The target is MORN repeat-containing protein 4 from Neoptera.

Target sequence: MDDYEDSQQQQSGGRGGGVAASSSTGAIKVGGWRYEDGTRYIGEWNQRGMKHGIGHLLFADGTRYDGQFCEGLSHGLGCMWFADGAKYEGEFMNGWFHGFGIFWRSDGMKFEGEFRGGKIWGHGLVTFKDFSHGFPRNEGFFQDCRLLRKRRCPEIVQKAQKCALMARSQCDHPY

Starting minibinder: MTVKEFEKYLTDEEKKFVKENFNYEDAEELAFALYLMGLQIEPMAKLFSEEYKKEYKTLKSVKKKLVKVLRQ

A model of the two together, with the target as the first chain:
């Protein structure tokens, strides 16, 4: 692991190739990069020098992302641990939570269900720290993080759980 | 408190940001939505262009004002 940064790295906008231990397989390269703010990436890159495929990103504030990237952004299955203790496991699109996933707030509340454009949007279930779902039960159709229509949706919750599990199973981190 | 009452504390640019991204009447619901968006946009501002950095700054300003108002 290199803590060293070459002064030329920041001029190129953080494109990859900083770690000599990288491997190259056609259009996908493997290697590390350290951004100016101390953020670190290790994983796959496309030929344009953008994060692509499987990677591990550790932000300077302690936020972590393990999962798939497309053209520099979280995309596909992944896990994100936020500095404040919140967590997301599931699908991403263009850096946003999107599709099926589970979000845990740092106080123990979680939402299992559908996301769109980074918002809780679609069917799902809220579970509070005490393992209750509140009264009235917070299960149904959500839009902009607001429950609009109560409806049991166990199939959607199960899909969110499966996607979260797939995202965790894909995470290849030393710890 | 309502989002309309909260809007008194916002610049025109901040009001536009809220209207473009959210559709709430209750300021408490807006607070959670801003929190969730903020968690995600910060990494993008670090990885991407000045456009995400500007949007993140606007979000942080609105969020800070809302938290302050809701503490009263």
């Amino acid at each position: 692991m290199d803590d060293y940064e070459d002064s030329q790295q920041q001029q190129s906008g953080g494109r990859g190739g900083g770690v000599a231990a990288s491997s190259s397989t056609g259009a996908i390269k493997v290697g590390g990069w350290r951004y100016e703010d101390g953020t670190r990436y290790i994983g796959e890159w496309n030929q344009r020098g953008m994060k692509h495929g499987i990677g591990h990103l550790l932000f300077a504030d302690g936020t972590r992302y393990d999962g798939q990237f497309c053209e520099g952004l979280s995309h596909g299955l992944g896990c994100m641990w936020f500095a404040d203790g919140a967590k997301y496991e599931g699908e991403f699109m263009n850096g946003w939570f999107h599709g099926f996933g589970i979000f845990w707030r740092s106080d123990g509340m979680k939402f299992e269900g559908e996301f769109r454009g980074g918002k809780i949007w679609g069917h799902g279930l809220v579970t509070f720290k005490d393992f209750s779902h509140g009264f009235p039960r917070n299960e149904g159709f959500f839009q902009d993080c607001r429950l609009l229509r109560k409806r049991r949706c166990p199939e959607i919750v199960q899909k969110a759980q499966k996607c979260a599990l797939m995202a965790r199973s894909q995470c290849d981190h030393p710890y | 408190m309502t989002v309309k009452e909260f809007e008194k504390y916002l610049t025109d640019e901040e009001k536009k940001f809220v209207k473009e991204n959210f559709n709430y009447e209750d300021a408490e619901e807006l607070a959670f939505a801003l929190y969730l968006m903020g968690l995600q946009i910060e990494p993008m501002a670090k990885l991407f262009s000045e456009e995400y950095k500007k949007e993140y700054k606007t979000l942080k300003s609105v969020k800070k004002k809302l938290v302050k108002v809701l503490r009263q």

All structures and binding outcomes here are computed predictions, not measurements.

## Mutant 1: p.Phe22Ser

Q: The binder's loop residue Phe22 only grazes target Lys119. What should p.Phe22Ser do to target engagement?

A: Weaker engagement is predicted, so the starting design stays. Ser22 holds no lasting contact, and binder Met37 loses target Trp96. The ring may help position the binder despite touching the target so little.

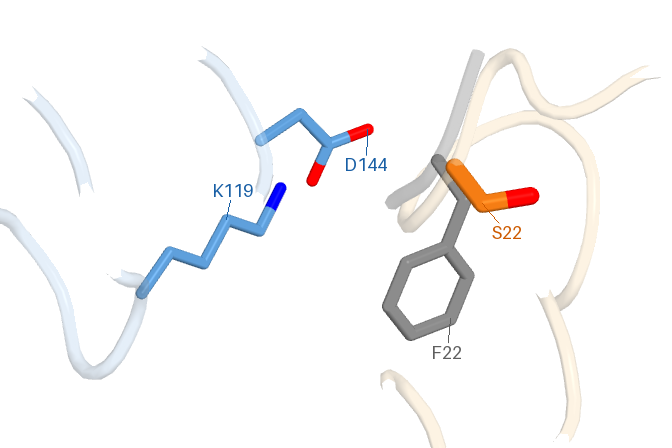
p.Phe22Ser, with the old side chain in gray, the new one in orange, and target Lys119 and Asp144 in blue. In every panel, a dashed line is a polar contact in that particular model; the text counts only contacts that most of the models share.

## Mutant 2: p.Tyr24Phe and p.Tyr35Phe

Q: The binder's loop residue Tyr24 hydrogen-bonds to the backbone of target Asp144. Its Tyr35, in helix 3, hydrogen-bonds to target Asp84 and rests against Phe103 and Arg105. Does binding go down with p.Tyr24Phe and p.Tyr35Phe?

A: Yes, predicted binding drops sharply, and the pair is discarded. Both replacements remove a hydrogen-bonding hydroxyl, but the mutant cannot be placed reliably on the target, so the cause remains uncertain.

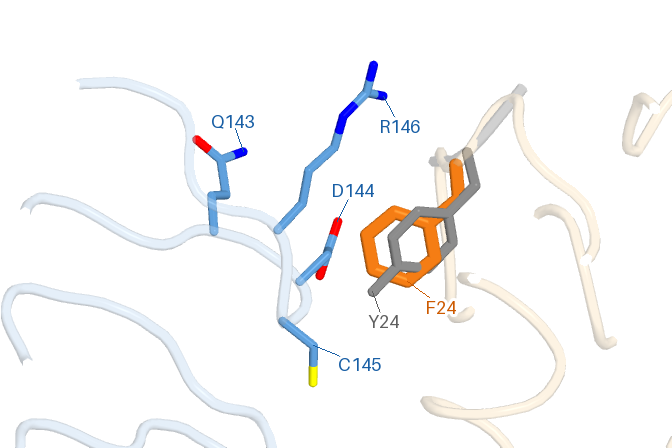
p.Tyr24Phe, laid onto the earlier design's pose, near target Asp144 and Arg146.

## Mutant 3: p.Tyr24Val

Q: Binder Tyr24 also leans against target Asp144, its hydrogen-bond partner. Tighter or looser binding after p.Tyr24Val?

A: Tighter, by prediction, making this the best design so far. Val24 touches target Asp144 and Arg146, the backbone of binder Asn23 now bonds to Asp144, and binder Leu36 reaches target Ile120. A compact side chain may let the loop settle more snugly.

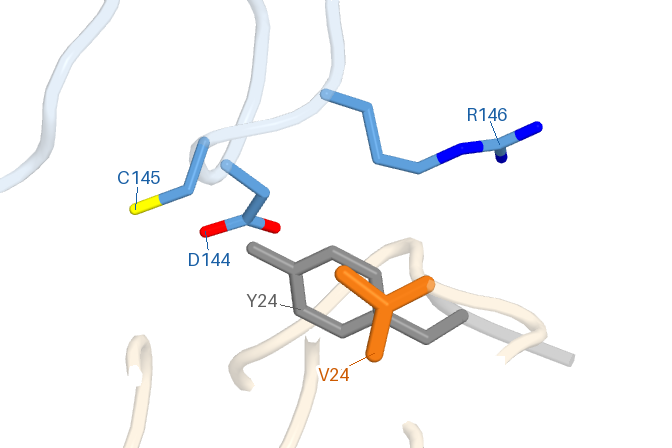
p.Tyr24Val beside target Asp144, Cys145 and Arg146.

## Mutant 4: p.Pro43Val and p.Phe48Gly

Q: Binder Pro43, in helix 3, sits against target Phe59 and Met80, while the binder's loop residue Phe48 touches target Leu73. What is the expected effect of p.Pro43Val with p.Phe48Gly?

A: They are expected to enhance binding greatly, and both are kept. Val43 retains proline's partners, while Gly48 has no stable contact. Binder Lys46 gains target Phe59 and binder Tyr52 gains target Trp96, although binder Leu47 loses the target's Tyr35. Valine supplies the backbone NH that proline lacks, which may regularize the helix, and glycine may let the following loop turn more freely.

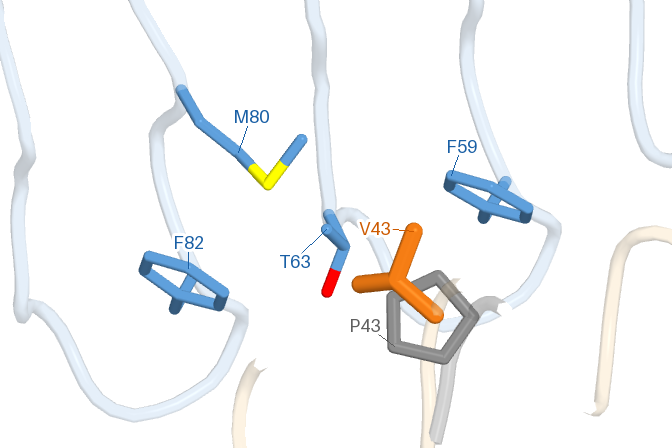
p.Pro43Val among target Phe59, Thr63, Met80 and Phe82.

## Mutant 5: p.Glu25Val

Q: Glu25, in a binder loop, just brushes target Arg146. Is p.Glu25Val worth making?

A: Not for binding: little change is expected, so Glu25 stays. Valine brushes the same arginine, suggesting that the negative charge contributes little here.

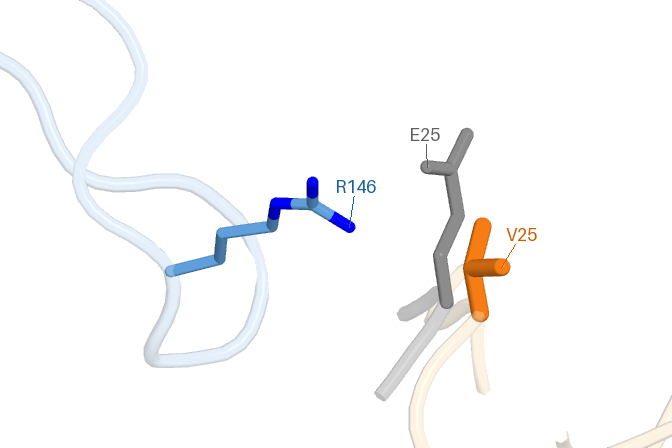
p.Glu25Val near target Arg146.

## Mutant 6: p.Asn21Tyr and p.Tyr35Asp

Q: Binder Asn21, in helix 2, hydrogen-bonds through its backbone to target Lys119, and binder Tyr35 contacts target Asp84, Phe103 and Arg105. Should we worry about p.Asn21Tyr with p.Tyr35Asp?

A: No, predicted binding is about the same, though neither is adopted. Tyr21 keeps the backbone bond, which needs no particular side chain. Asp35 loses tyrosine's contacts, so either they are dispensable or Tyr21 compensates in a way the contacts don't reveal.

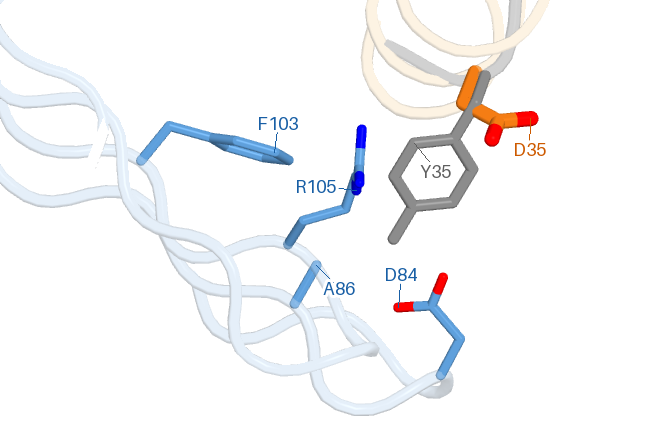
p.Tyr35Asp with target Asp84, Phe103 and Arg105.

## Mutant 7: p.Val24Asn and p.Val43Glu

Q: In the best design so far, Val24 touches target Asp144, and Val43 touches target Phe59 and Met80. What should p.Val24Asn with p.Val43Glu do to engagement?

A: Much weaker engagement is predicted, and both valines stay. No trustworthy arrangement of the complex emerges. Putting a charge against a hydrophobic patch is plausibly costly, but the two replacements cannot be judged separately.

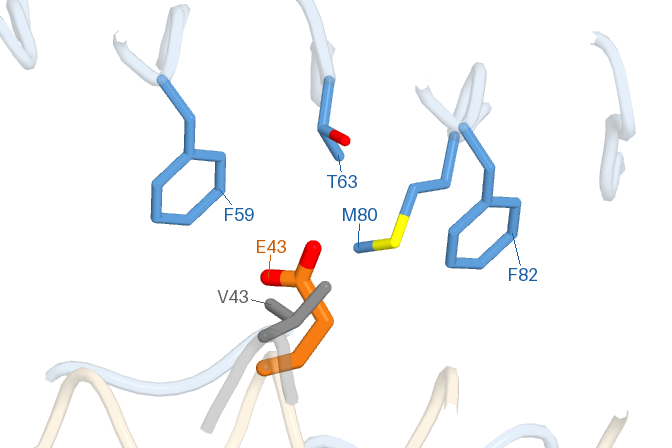
p.Val43Glu, laid onto the earlier design's pose, near target Phe59 and Met80.

## Mutant 8: p.Val24Arg

Q: Binder Val24 rests on target Asp144. Does binding go down after p.Val24Arg?

A: Yes, the prediction falls steeply, so Val24 stays. Arginine might seem a natural partner for aspartate, yet it finds no lasting contact. Its length, or repulsion from target Arg146, may make it a poor fit.

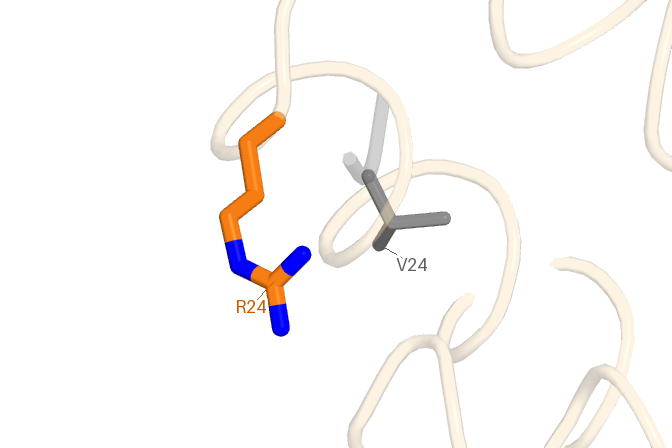
p.Val24Arg, with the old binder laid onto the new pose and no target residue close enough to draw.

## Mutant 9: p.Met44Tyr and p.Lys46Gln

Q: In binder helix 3, Met44 lies against target Gly95 and Trp96, while Lys46 touches target Phe59 and forms a salt bridge with Asp61. Tighter or looser after p.Met44Tyr and p.Lys46Gln?

A: Far looser, as modelled, and neither is kept. Tyr44 touches target Leu73 and hydrogen-bonds to the Gly95 backbone, but loses Trp96. Gln46 keeps Phe59 and trades the salt bridge for a hydrogen bond. The new bonds may not repay the lost tryptophan packing or charge pairing.

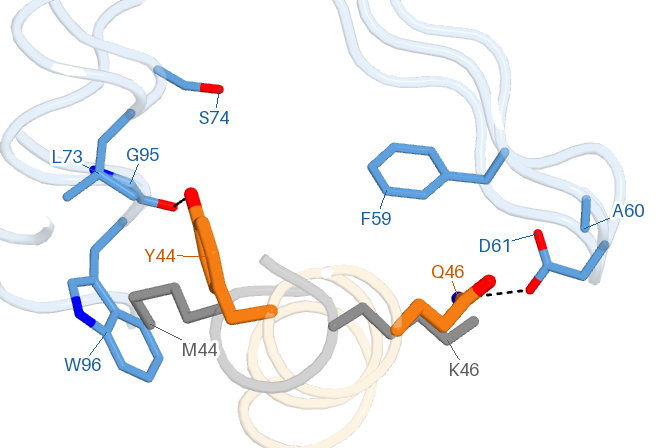
p.Met44Tyr and p.Lys46Gln with target Phe59, Asp61, Leu73, Gly95 and Trp96.

## Mutant 10: p.Phe22Thr and p.Gln40Thr

Q: Binder Phe22 skims target Lys119 and Asp144. Binder Gln40, in helix 3, nestles against target Trp96, Phe97 and Gly118, hydrogen-bonding to the backbone of the last two. What is the expected effect of p.Phe22Thr with p.Gln40Thr?

A: They are expected to diminish binding and are dropped. Thr40 still touches Trp96 and Phe97 but loses both bonds, probably because it is too short. Thr22 only skims Asp144 and may share the blame, since serine there was also unfavorable.

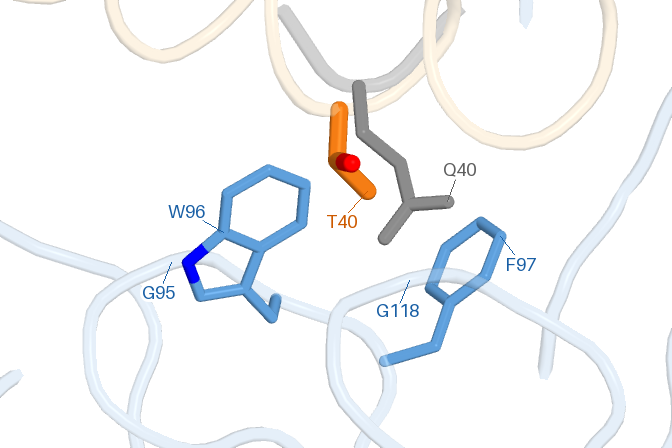
p.Gln40Thr beside target Trp96, Phe97 and Gly118.

## Mutant 11: p.Ile41Val and p.Lys46Asn

Q: Binder Ile41, in helix 3, touches target Trp96, and binder Lys46 meets target Phe59 and Asp61. Are p.Ile41Val and p.Lys46Asn worth making?

A: Not for binding: no real change is expected, so neither is adopted. Val41 keeps Trp96, and Asn46 keeps Phe59 without the salt bridge. That bridge therefore looks dispensable, which casts suspicion on Tyr44 in mutant 9 without proving it responsible.

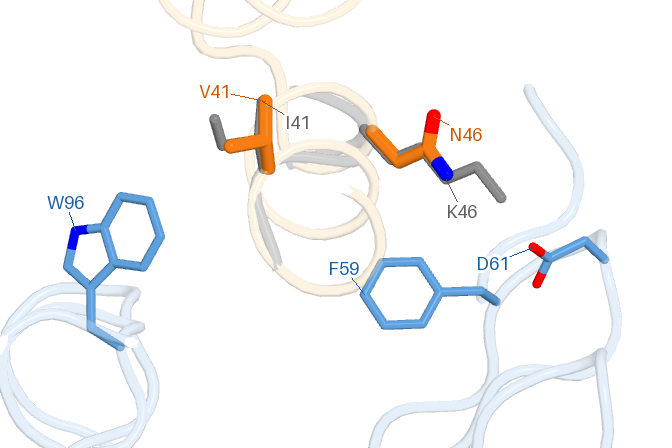
p.Lys46Asn and p.Ile41Val with target Phe59, Asp61 and Trp96.

## Mutant 12: p.Met37Tyr and p.Ile41Leu

Q: Met37 and Ile41, a turn apart on binder helix 3, both touch target Trp96. Should we worry about p.Met37Tyr with p.Ile41Leu?

A: No, binding is predicted to improve, and both join the best design so far. Each keeps Trp96, while binder Tyr37 and Leu36 gain target Lys119 and binder Met44 regains target Leu73. Together, a broad ring and a helix-friendly leucine may fit this surface better.

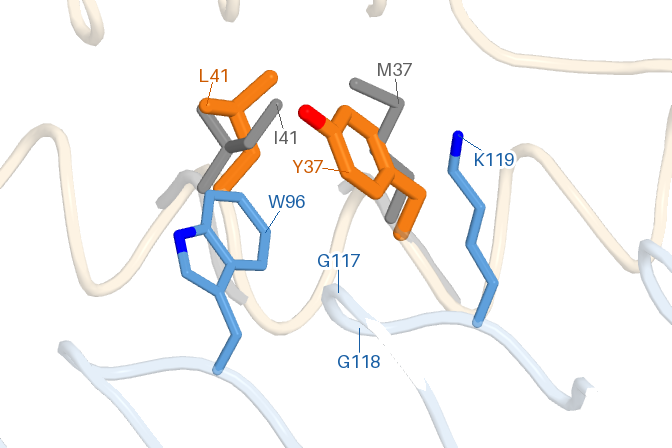
p.Met37Tyr and p.Ile41Leu around target Trp96 and Lys119.

## Mutant 13: p.Val43Pro

Q: Binder Val43 sits on target Phe59 and Met80. What should restoring proline, p.Val43Pro, do to engagement?

A: Weaker engagement is predicted, so Val43 stays. Proline touches the same partners, and binder Leu47 picks up target Tyr35 and Thr39. However, binder Lys46 and Tyr52 lose target Phe59 and Trp96, respectively. This isolates a benefit of valine, probably through the shape of the helix.

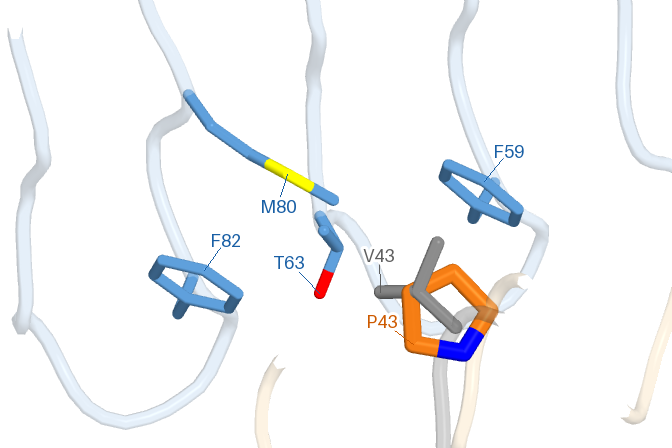
p.Val43Pro among target Phe59, Thr63, Met80 and Phe82.

## Mutant 14: p.Ala33Gln and p.Leu39Glu

Q: On binder helix 3, Ala33 hardly reaches target Asp144 and Cys145, while Leu39 lies against target Phe82 and Phe103. Does binding go down with p.Ala33Gln and p.Leu39Glu?

A: Yes, computed binding falls, and the pair is discarded. Gln33 settles against both neighbors and bonds to the Asp144 backbone, but binder Asn23 loses its bond to that residue. Glu39 loses Phe103 and sits near negatively charged target Asp84. Repulsion and poorer hydrophobic packing are plausible causes, though neither replacement is tested alone.

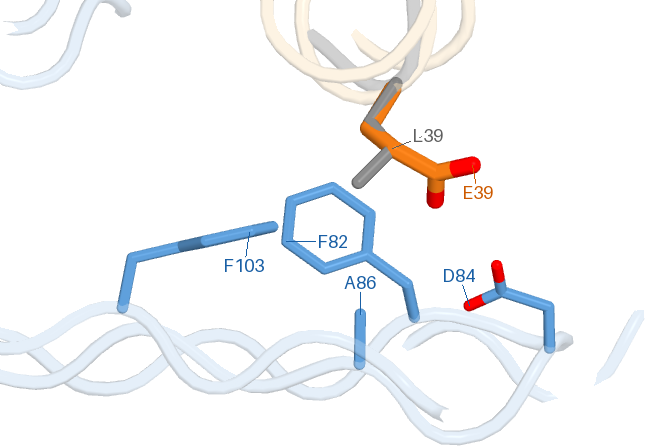
p.Leu39Glu near target Phe82, Asp84 and Phe103.

## Mutant 15: p.Tyr35Asn and p.Val43Glu

Q: Binder Tyr35 contacts target Asp84, Phe103 and Arg105, and binder Val43 contacts target Phe59 and Met80. Tighter or looser after p.Tyr35Asn and p.Val43Glu?

A: Much looser, by prediction, so neither is kept. Asn35 makes only glancing contact. Glu43 trades its hydrophobic partners for target Thr63 and lies near the like charge of Asp61. Since mutant 6 tolerates losing Tyr35, glutamate is the likelier culprit.

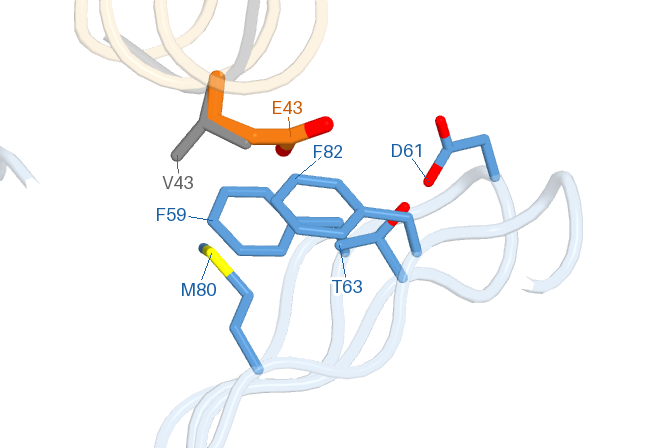
p.Val43Glu with target Phe59, Asp61, Thr63 and Met80.

## Mutant 16: p.Ala33Val

Q: Binder Ala33 has only marginal contact with target Asp144 and Cys145. What is the expected effect of p.Ala33Val?

A: It is expected to have essentially no effect, and Ala33 stays. The larger valine does rest against both residues, but extra contact here apparently adds little.

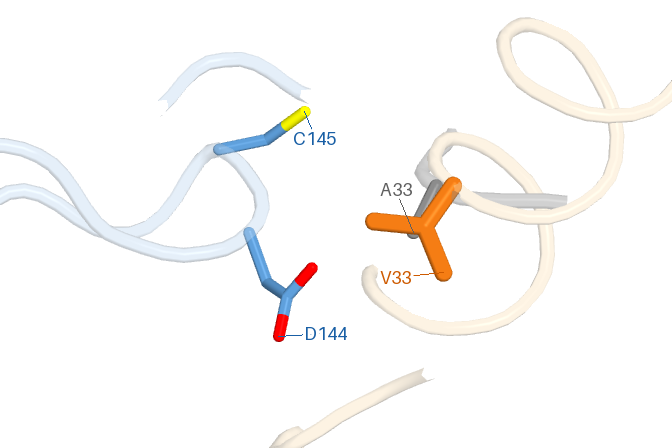
p.Ala33Val beside target Asp144 and Cys145.

## The overall best design

Mutant 12 comes out on top and is predicted to bind far better than the start. It carries p.Tyr24Val, p.Met37Tyr, p.Ile41Leu, p.Pro43Val and p.Phe48Gly.

Final sequence: MTVKEFEKYLTDEEKKFVKENFNVEDAEELAFALYLYGLQLEVMAKLGSEEYKKEYKTLKSVKKKLVKVLRQ

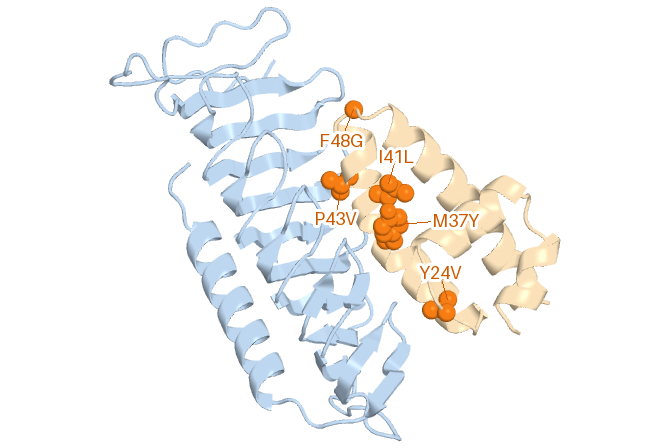
The final complex, with the target in pale blue, the binder in pale orange and side chains that differ from the start as orange spheres.

## What this target wants

The predictions favor a largely hydrophobic face on binder helix 3, laid across the target's aromatic residues. Binder Phe32, Leu36 and Leu39 gather around target Phe103, although the first two were never varied. Binder Val43 covers target Phe59 and Met80, while binder Tyr37, Leu41 and Met44, joined by Tyr52 from helix 4, surround target Trp96.

They also favor compact valine at binder position 24, phenylalanine at 22 and probably glutamine at 40, which is long enough to hydrogen-bond to the target backbone. Binder positions 25 and 33 appear more forgiving, as do 35 and 46, on the evidence of paired replacements.

In the binder, the predictions argue against proline at 43 and arginine at 24. Less conclusively, they also discourage tyrosine at 44 and glutamate at 39 or 43, where the target offers hydrophobic patches bordered by its own aspartates.